Mutations in a minibinder against a Roadblock/LAMTOR2 domain protein

The target is a Roadblock/LAMTOR2 domain-containing protein from Pseudomonadota, and the binder is a small designed protein of 87 residues.

Target sequence: MKEKRLQDAVEAMAAMPGLEGCALVEIEAGMVWHHAGHIEGVQTFAEAASDYWRLYTRLSDQFKDLGDLRASVMMHSHGRLTLLPCGTGMLLVTLTRQKSEIDWALWQEKTRELALLVNEL

Starting design of the binder: NDNLEERRFKTEKDGVAVYVRIIREDGKITILILVADDDGSFLFIILGDDDLDEVFDRLDEILEFLDAFDIEEKVEDAFDRLRRLLR

This is the structural model for those sequences.
Amino acid sequence: MKEKRLQDAVEAMAAMPGLEGCALVEIEAGMVWHHAGHIEGVQTFAEAASDYWRLYTRLSDQFKDLGDLRASVMMHSHGRLTLLPCGTGMLLVTLTRQKSEIDWALWQEKTRELALLVNEL
Amino acid sequence: NDNLEERRFKTEKDGVAVYVRIIREDGKITILILVADDDGSFLFIILGDDDLDEVFDRLDEILEFLDAFDIEEKVEDAFDRLRRLLR
């Protein structure tokens, strides 16, 4: 029941115009819990992004005055990976195409709703 | 035959700090942009060919993303400086 609601929410996010795919990843283990989208290799990107997030978080202890990392965007030649915390211990990884126009305000709202759902489980 | 080049700068305006590092090597460019305020930070990484038109497009996309968090206006001067350094 709650797992279905979570998968439905991830699928709804991946259906936003401009999104190629997204994944909900447990940060500590790097394990993909849910994912959706139309691109080959989204899970591989999500696992790599989780490794990156954990590395930066460890290094950012040296930058405590800057506060917590709220989001990270990696921009490659053919796509963008957007990473942000999404519920306790969870990372949302979103893949979009280069030059795609994304409604980031809507994405942010959906991300907040997803985070609330993660914390219910 | 390109060599390694690294440049960096820091700005601070209206409670928002922007840290930039630019690395150019062998026709490739990496740009690290850290934007920080009292609520936390954002890290942007641009990886690709050293093609200014493509890089400027990535900077515009970053500003679009930051606009959703109401901090675009506070970082525009830093991004203008970054564009000048890249030229």

Every structure, contact and ranking described here was computed by a structure prediction model, and none of it has been tested in the laboratory.

The first candidate carries the mutation I45T, and its predicted affinity is about the same as that of the starting design, which is the current lead. Residue 45 lies in the binder's fourth strand. Ile45 touches the target's Tyr52 and Met74, while its backbone pairs with the backbones of target residues Val73 and Met75. Thr45 keeps both backbone partners and still touches Met74, but no longer reaches Tyr52. A contact between the binder's Glu61 and the target's Arg80 also drops out. Threonine is smaller and more polar than isoleucine, yet the backbone pairing is the same with either, which may be why the change costs so little. The starting design remains the lead.

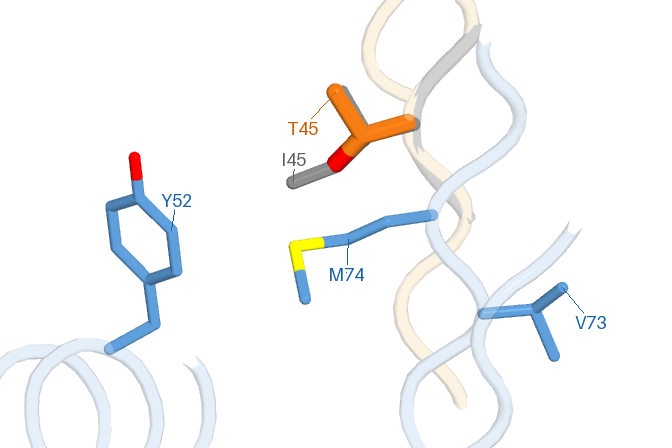
Close-up of I45T, with the old side chain in gray, the new one in orange and target residues Tyr52, Val73 and Met74 in blue. Here and below, any dashes link polar atoms that lie close in one sampled model; the discussion ignores those that don't recur across predictions.

The second candidate tries F44Y, one position earlier in the same strand, and is far inferior by the score. Phe44 rests against the target's Val73. In the mutant, the model does not settle on a reliable placement for Tyr44, so there is no trustworthy new contact to compare with the old one. The two side chains differ only by a hydroxyl group, so the added polarity is the likely problem beside a greasy valine, though the contacts cannot confirm it. Phe44 stays.

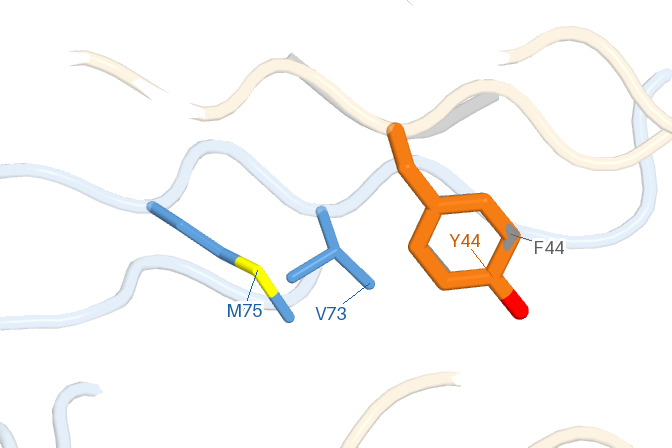
Close-up of F44Y, with target residues Val73 and Met75.

Next comes L47H, near the end of strand four, and the mutation is predicted to be harmless. Leu47 contributes mainly through its backbone, which pairs with the backbone of the target's Met75, and His47 preserves that pairing. Elsewhere, the binder's Glu61 loses its packing against the target's Arg80, with no visible effect on the ranking. Because the recorded interaction belongs to the backbone, the identity of the side chain probably matters little here. The lead does not change.

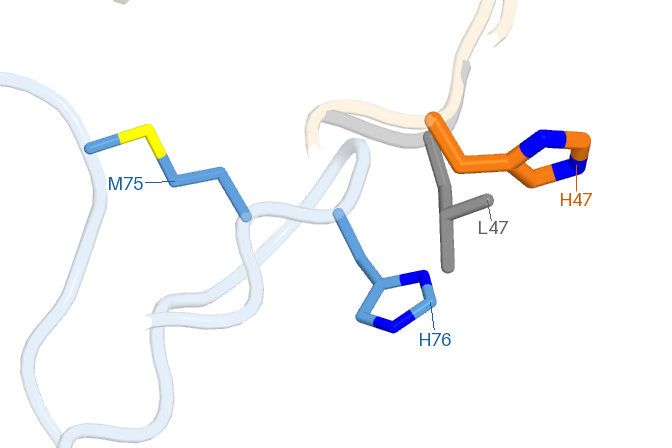
Close-up of L47H, with target residues Met75 and His76.

With I46Q, the fourth candidate has a lower predicted affinity than the current lead. Ile46, also in strand four, sits against the target's Met75. Gln46 touches the same methionine, so the list of partners at this position is unchanged; the one other difference is that the binder's Arg58 loses its packing on the target's Gln98. A plausible reason for the drop is that a polar amide is a poorer companion for methionine than a purely hydrophobic side chain. The binder keeps Ile46.

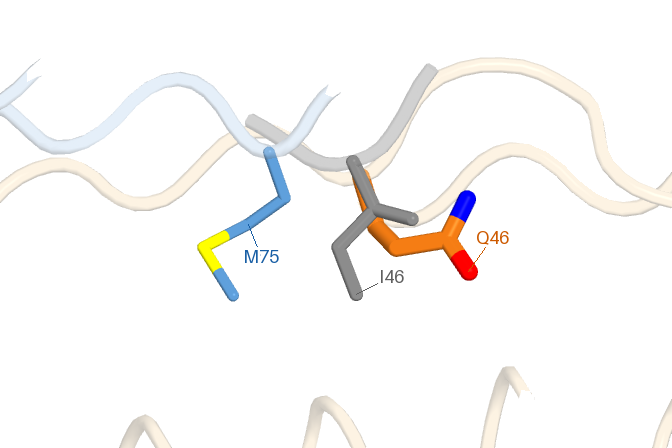
Close-up of I46Q, with target residue Met75.

The fifth candidate moves to the binder's first helix with F65K, and it is predicted to be very harmful. Phe65 is one of the best-connected residues in the binder, touching the target's Ala71, Val73, Thr82, Trp104 and Trp107. Lys65 keeps only a marginal contact with Trp104. A few small contacts appear elsewhere, including one from the binder's Arg58 side chain to the backbone of the target's Met75, but they do not make up for the loss. Exchanging a large aromatic ring for a charged chain in a mostly hydrophobic pocket is a likely cause. Phe65 is retained.

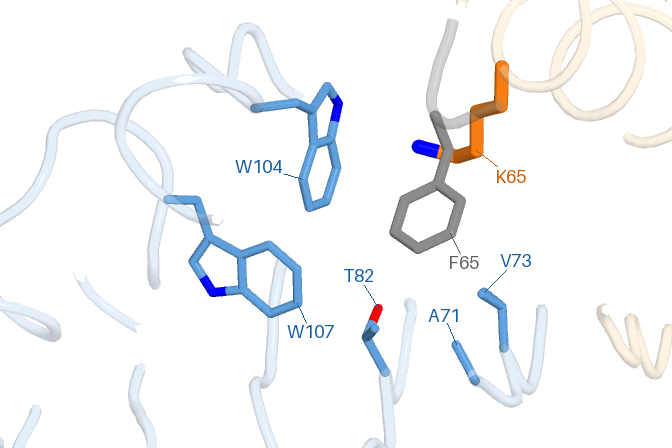
Close-up of F65K, with target residues Ala71, Val73, Thr82, Trp104 and Trp107.

In the sixth candidate the mutation is L34M, in the binder's third strand, and predicted affinity hardly moves. Leu34 packs against the target's Leu66. Met34 does the same and also touches the target's Tyr56. That extra contact brings no measurable gain in the ranking, a reminder that a longer contact list is not automatically a better interface. Both side chains are hydrophobic and of similar size, which fits the even result. Leu34 stays in the lead.

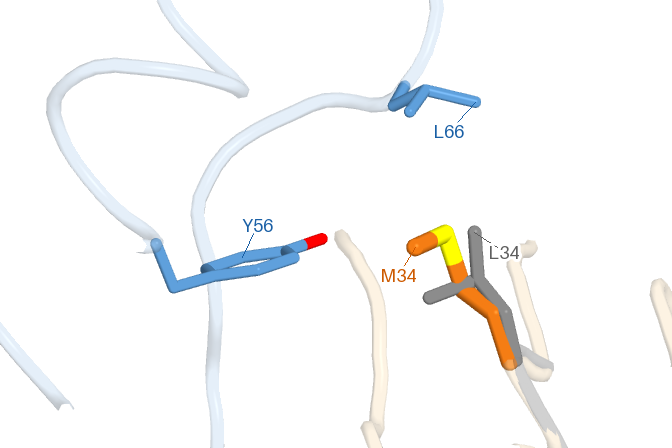
Close-up of L34M, with target residues Tyr56 and Leu66.

The seventh candidate, F69N, returns to the first helix, and its predicted affinity is much lower. Phe69 packs on the target's Gln108. Asn69 replaces that packing with a hydrogen bond to the same glutamine. Around it, the binder's Phe65 loses its contact with the target's Thr82, and the backbone of the binder's Leu43 loses a hydrogen bond to Ser72 of the target. The new hydrogen bond evidently does not compensate in the prediction, perhaps because asparagine is much smaller than phenylalanine and has no ring to cover the surface. Phe69 is kept.

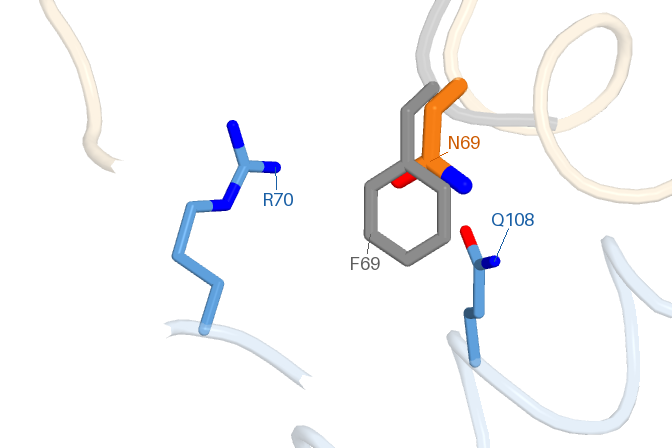
Close-up of F69N, with target residues Arg70 and Gln108.

The eighth candidate carries S41Y, at the start of strand four, and it is superior to the current lead by the score. Ser41 interacts only through its backbone, which pairs with the backbones of the target's Asp68 and Arg70. Tyr41 keeps this pairing and adds a side chain that packs on Leu66, Gly67, Asp68 and Leu69 of the target and hydrogen-bonds to the backbone of Tyr56. The binder's Tyr19 gives up its contact with Leu66 in the process. A large aromatic side chain probably helps by covering a stretch of the target's loop that serine is too small to reach. This candidate becomes the current lead, so Tyr41 is carried forward.

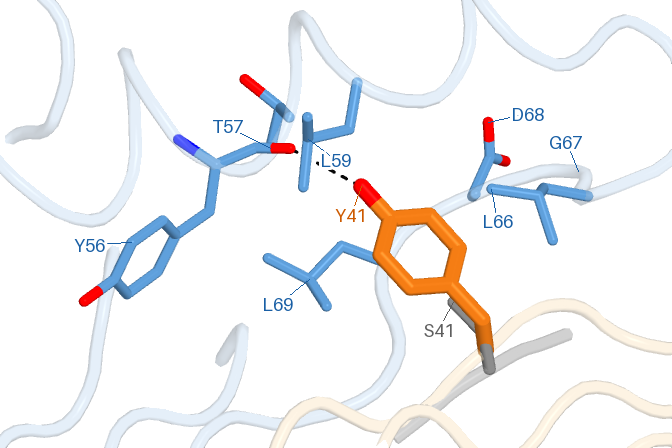
Close-up of S41Y, with target residues Tyr56, Thr57, Leu59, Leu66, Gly67, Asp68 and Leu69.

With Tyr41 in place, the next candidate adds its neighbor's mutation, G40I, and falls far below the lead in predicted affinity. Gly40 has only faint contacts with the target's Leu66, Gly67, Asp68 and Arg70. Ile40 packs more firmly on Arg70, but two nearby binder residues lose their hold on that same arginine: Asp37 gives up a salt bridge and Asp39 its packing. Isoleucine is far bulkier than glycine, and the likeliest reading is that it claims space at Arg70 at the expense of the two acidic residues. Gly40 remains.

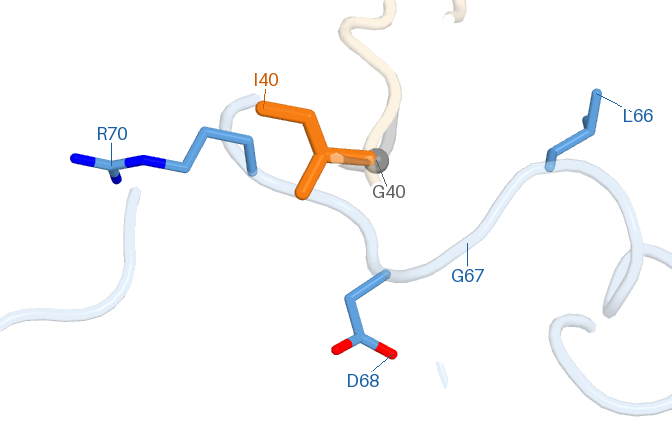
Close-up of G40I, with target residues Leu66, Gly67, Asp68 and Arg70.

The tenth candidate revisits position 69 with F69Y, which is predicted to be neither helpful nor harmful to any real degree. Phe69 packs on the target's Gln108; Tyr69 packs there too and adds a hydrogen bond to it. Set beside F69N, this is instructive. Both mutants gain a hydrogen bond to Gln108, but only tyrosine keeps an aromatic ring against it, and only tyrosine holds its rank. The ring therefore seems to matter more here than the hydrogen bond. The lead continues with Phe69.

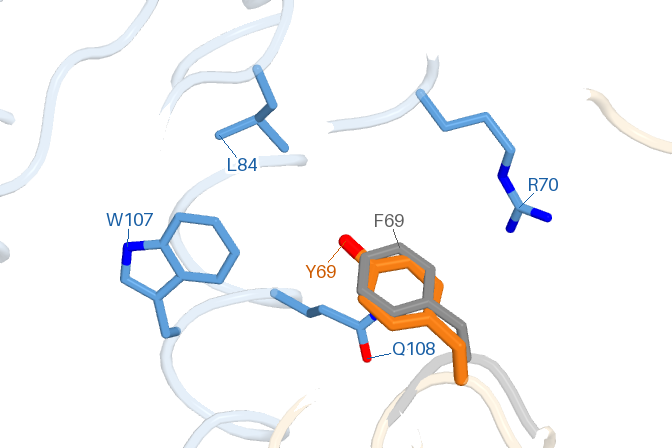
Close-up of F69Y, with target residues Arg70, Leu84, Trp107 and Gln108.

For A68V, next to it in the helix, the score again shows no meaningful difference from the current lead. Ala68 sits against the target's Trp104 and Ala105. Val68 retains both contacts and extends to Gln108. Valine is only modestly larger than alanine and equally nonpolar, so it appears to be accommodated without gaining anything the ranking registers. Ala68 stays.

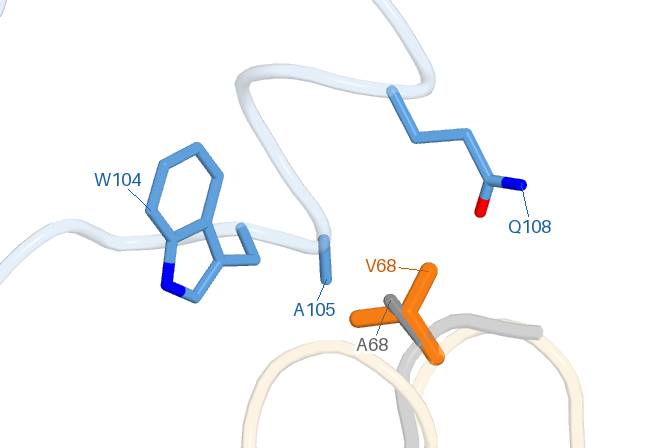
Close-up of A68V, with target residues Trp104, Ala105 and Gln108.

The candidate with F42L, back in strand four, also ranks level with the lead. Phe42 packs on the target's Arg70 and Ala71, whereas Leu42 touches Arg70 alone. Around it, the binder's Ile45 picks up a contact with Tyr56 of the target, and the binder's Leu47 loses one with His76. Leucine is smaller but still hydrophobic, and that may be enough at this spot, where the aromatic ring does not seem to be essential. Phe42 is left as it was.

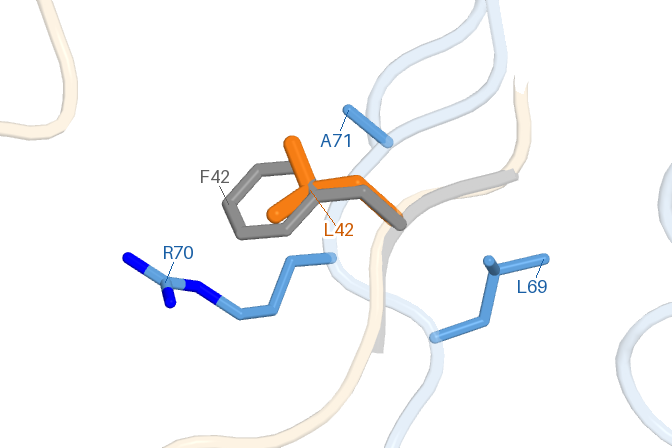
Close-up of F42L, with target residues Leu69, Arg70 and Ala71.

Y41N tests the tyrosine introduced earlier, and predicted affinity decreases sharply. Tyr41 packs on the target's Leu66, Gly67, Asp68 and Leu69 and hydrogen-bonds to the backbone of Tyr56. Asn41 holds on to Leu66 and Leu69 and hydrogen-bonds to the backbone of Gly67 instead. Its own backbone still pairs with Asp68 and Arg70, and with Ala71 as well. Since the backbone pairing survives, the side chain is the more likely source of the loss, and asparagine is small and polar where tyrosine offers a broad ring. Tyr41 stays in the lead.

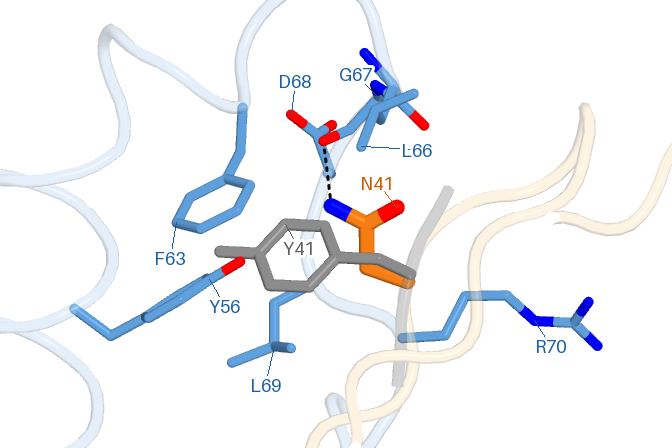
Close-up of Y41N, with target residues Tyr56, Phe63, Leu66, Gly67, Asp68, Leu69 and Arg70.

Position 46 comes up again with I46F, and this candidate is far inferior by the score. Ile46 and Phe46 both pack on the target's Met75, so the direct contact looks unchanged. Other parts of the interface shift: the binder's Leu47 loses His76 and its Phe65 loses Ala71, while its Ile45 gains Tyr56. Phenylalanine is hydrophobic, so polarity cannot be the trouble this time; its larger size may be, if it disturbs the neighbors. Together with I46Q, the result suggests that this position needs a side chain that is both nonpolar and of modest size. Ile46 remains.

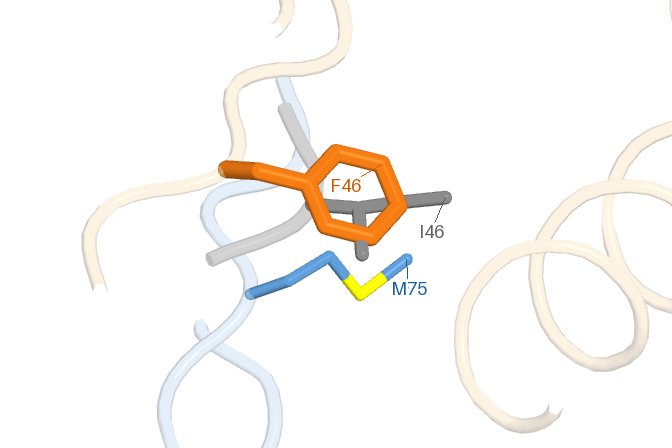
Close-up of I46F, with target residue Met75.

The candidate with L47R has a predicted affinity much like that of the lead. Leu47 pairs through its backbone with the target's Met75 and packs on His76, and Arg47 does both as well. Leucine, histidine and arginine have now all been modelled at this position with little to separate them, although histidine was tried before Tyr41 was present. The shared feature is the backbone pairing, which supports the idea that the side chain is of minor importance here. Leu47 is unchanged.

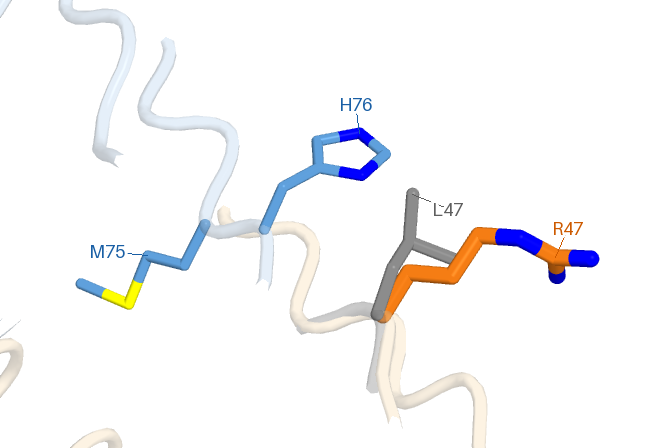
Close-up of L47R, with target residues Met75 and His76.

In the first helix, R58M is predicted to be helpful, and the candidate carrying it outranks the current lead. Arg58 packs on the target's Met75 and Gln98. Met58 keeps Met75, gives up Gln98 and touches Arg80 instead. The binder's Glu61 gains a contact with Met75, while its Glu54 loses a hydrogen bond to Gln98. Replacing a charged side chain with a flexible, uncharged one probably suits the neighborhood of Met75 better, even at the price of the contacts with Gln98. The mutation is carried forward, and the current lead now contains S41Y + R58M.

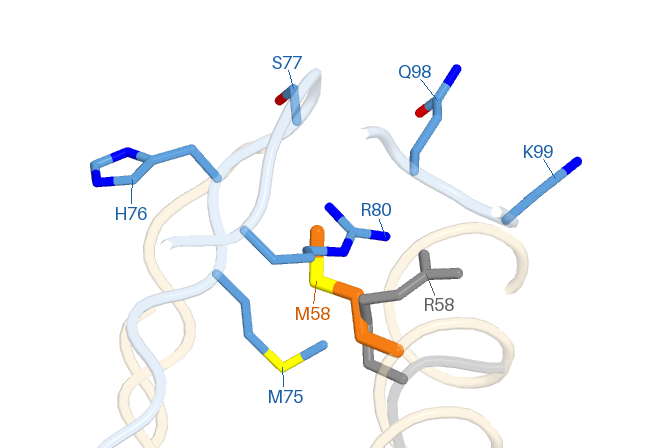
Close-up of R58M, with target residues Met75, His76, Ser77, Arg80, Gln98 and Lys99.

M58I follows at the same position, and its predicted affinity is far lower than the lead's. Met58 packs on the target's Met75 and Arg80; Ile58 reaches only Met75. The binder's Phe65 also loses its contacts with Ala71 and Thr82, although its Tyr41 gains a hydrogen bond to Tyr56. Isoleucine is hydrophobic too, so hydrophobicity alone does not satisfy this position. Its shorter, branched shape is a reasonable suspect, because it no longer extends to Arg80. Met58 is kept.

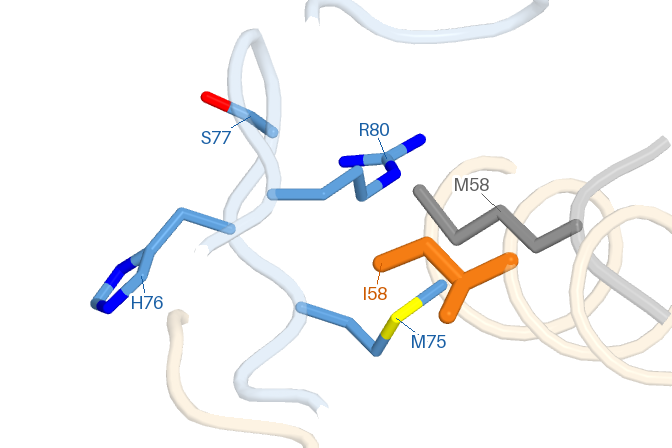
Close-up of M58I, with target residues Met75, His76, Ser77 and Arg80.

I45T is then tried a second time, now alongside Tyr41 and Met58, and once more it makes little difference to the score. In this lead, Ile45 packs on the target's Tyr52, and Thr45 loses that contact while keeping the backbone pairing with Val73 and Met75. The backbone of the binder's Leu43 also loses its hydrogen bond to Ser72. The same mutation has thus been neutral in two different backgrounds, which makes the tolerance of this position more believable. Ile45 stays.

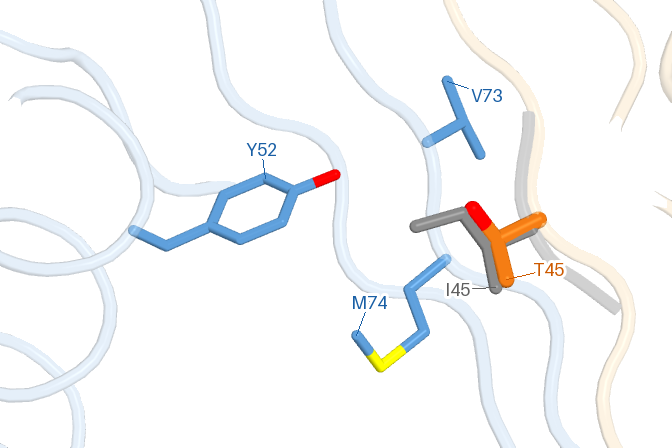
Close-up of I45T in the later background, with target residues Tyr52, Val73 and Met74.

With E54D, in the first helix, the candidate stays level with the current lead. Glu54 has only a faint contact with the target's Ser77, and Asp54 has an equally faint one with Lys99. The two side chains carry the same charge and differ by a single carbon in length, and neither does much at the interface, so a neutral result is unsurprising. Glu54 remains.

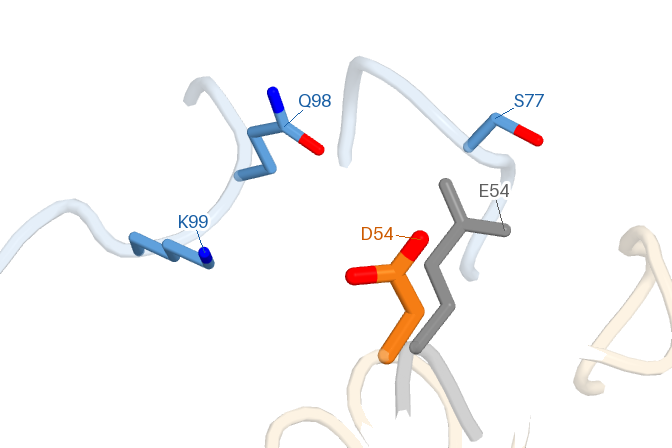
Close-up of E54D, with target residues Ser77, Gln98 and Lys99.

The overall best design is therefore the starting binder with S41Y + R58M, and by the score it is far superior to the start. Each mutation improved the ranking when it was added, S41Y first and R58M on top of it.

Final design of the binder: NDNLEERRFKTEKDGVAVYVRIIREDGKITILILVADDDGYFLFIILGDDDLDEVFDMLDEILEFLDAFDIEEKVEDAFDRLRRLLR

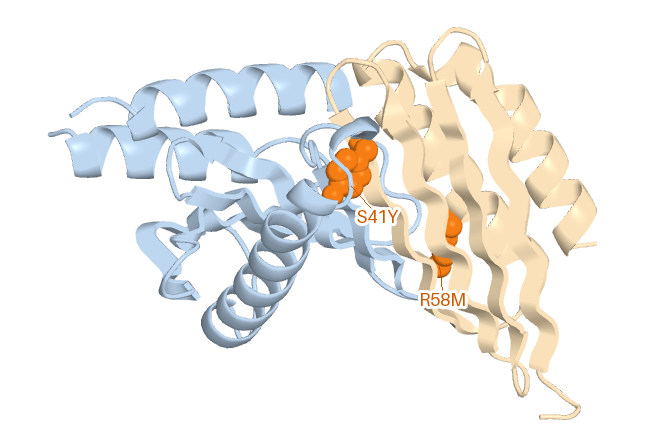
The whole final complex, with the target in pale blue, the binder in pale orange and the side chains that differ from the start, Tyr41 and Met58, as orange spheres.

Taken together, the predictions favor a binder that lays its fourth strand along the target strand running from Ala71 to Met75 and presses its first helix against the neighboring surface. Along the strand, the backbone does much of the work. That leaves positions 45 and 47 tolerant: threonine does as well as isoleucine at 45, and histidine or arginine does as well as leucine at 47. Position 42 accepts leucine in place of phenylalanine.

Other positions are more demanding. Position 44 favors phenylalanine beside Val73, and even tyrosine is predicted to be costly. Position 46 favors isoleucine against Met75, with polar glutamine and bulkier phenylalanine both ranking lower. Position 41 favors a large aromatic side chain over the loop from Leu66 to Leu69, as tyrosine outranks both serine and asparagine. Position 40, beside it, is best left as glycine, so that Asp37 and Asp39 can engage Arg70.

On the helix, position 65 calls for a large aromatic side chain among Ala71, Val73, Thr82 and the two tryptophans, and lysine is a poor substitute. Position 69 wants an aromatic ring against Gln108, with or without a hydroxyl group. Position 58 favors methionine, which reaches both Met75 and Arg80, over arginine or isoleucine. Small nonpolar residues suit position 68, near Trp104. Glu61, which forms a salt bridge with Arg80, was never varied, so its importance is only suggested by its contacts.

The main things to avoid are polar or charged side chains at the hydrophobic contacts of positions 46 and 65, extra bulk at positions 40 and 46, and the assumption that a new hydrogen bond will pay for a lost aromatic ring.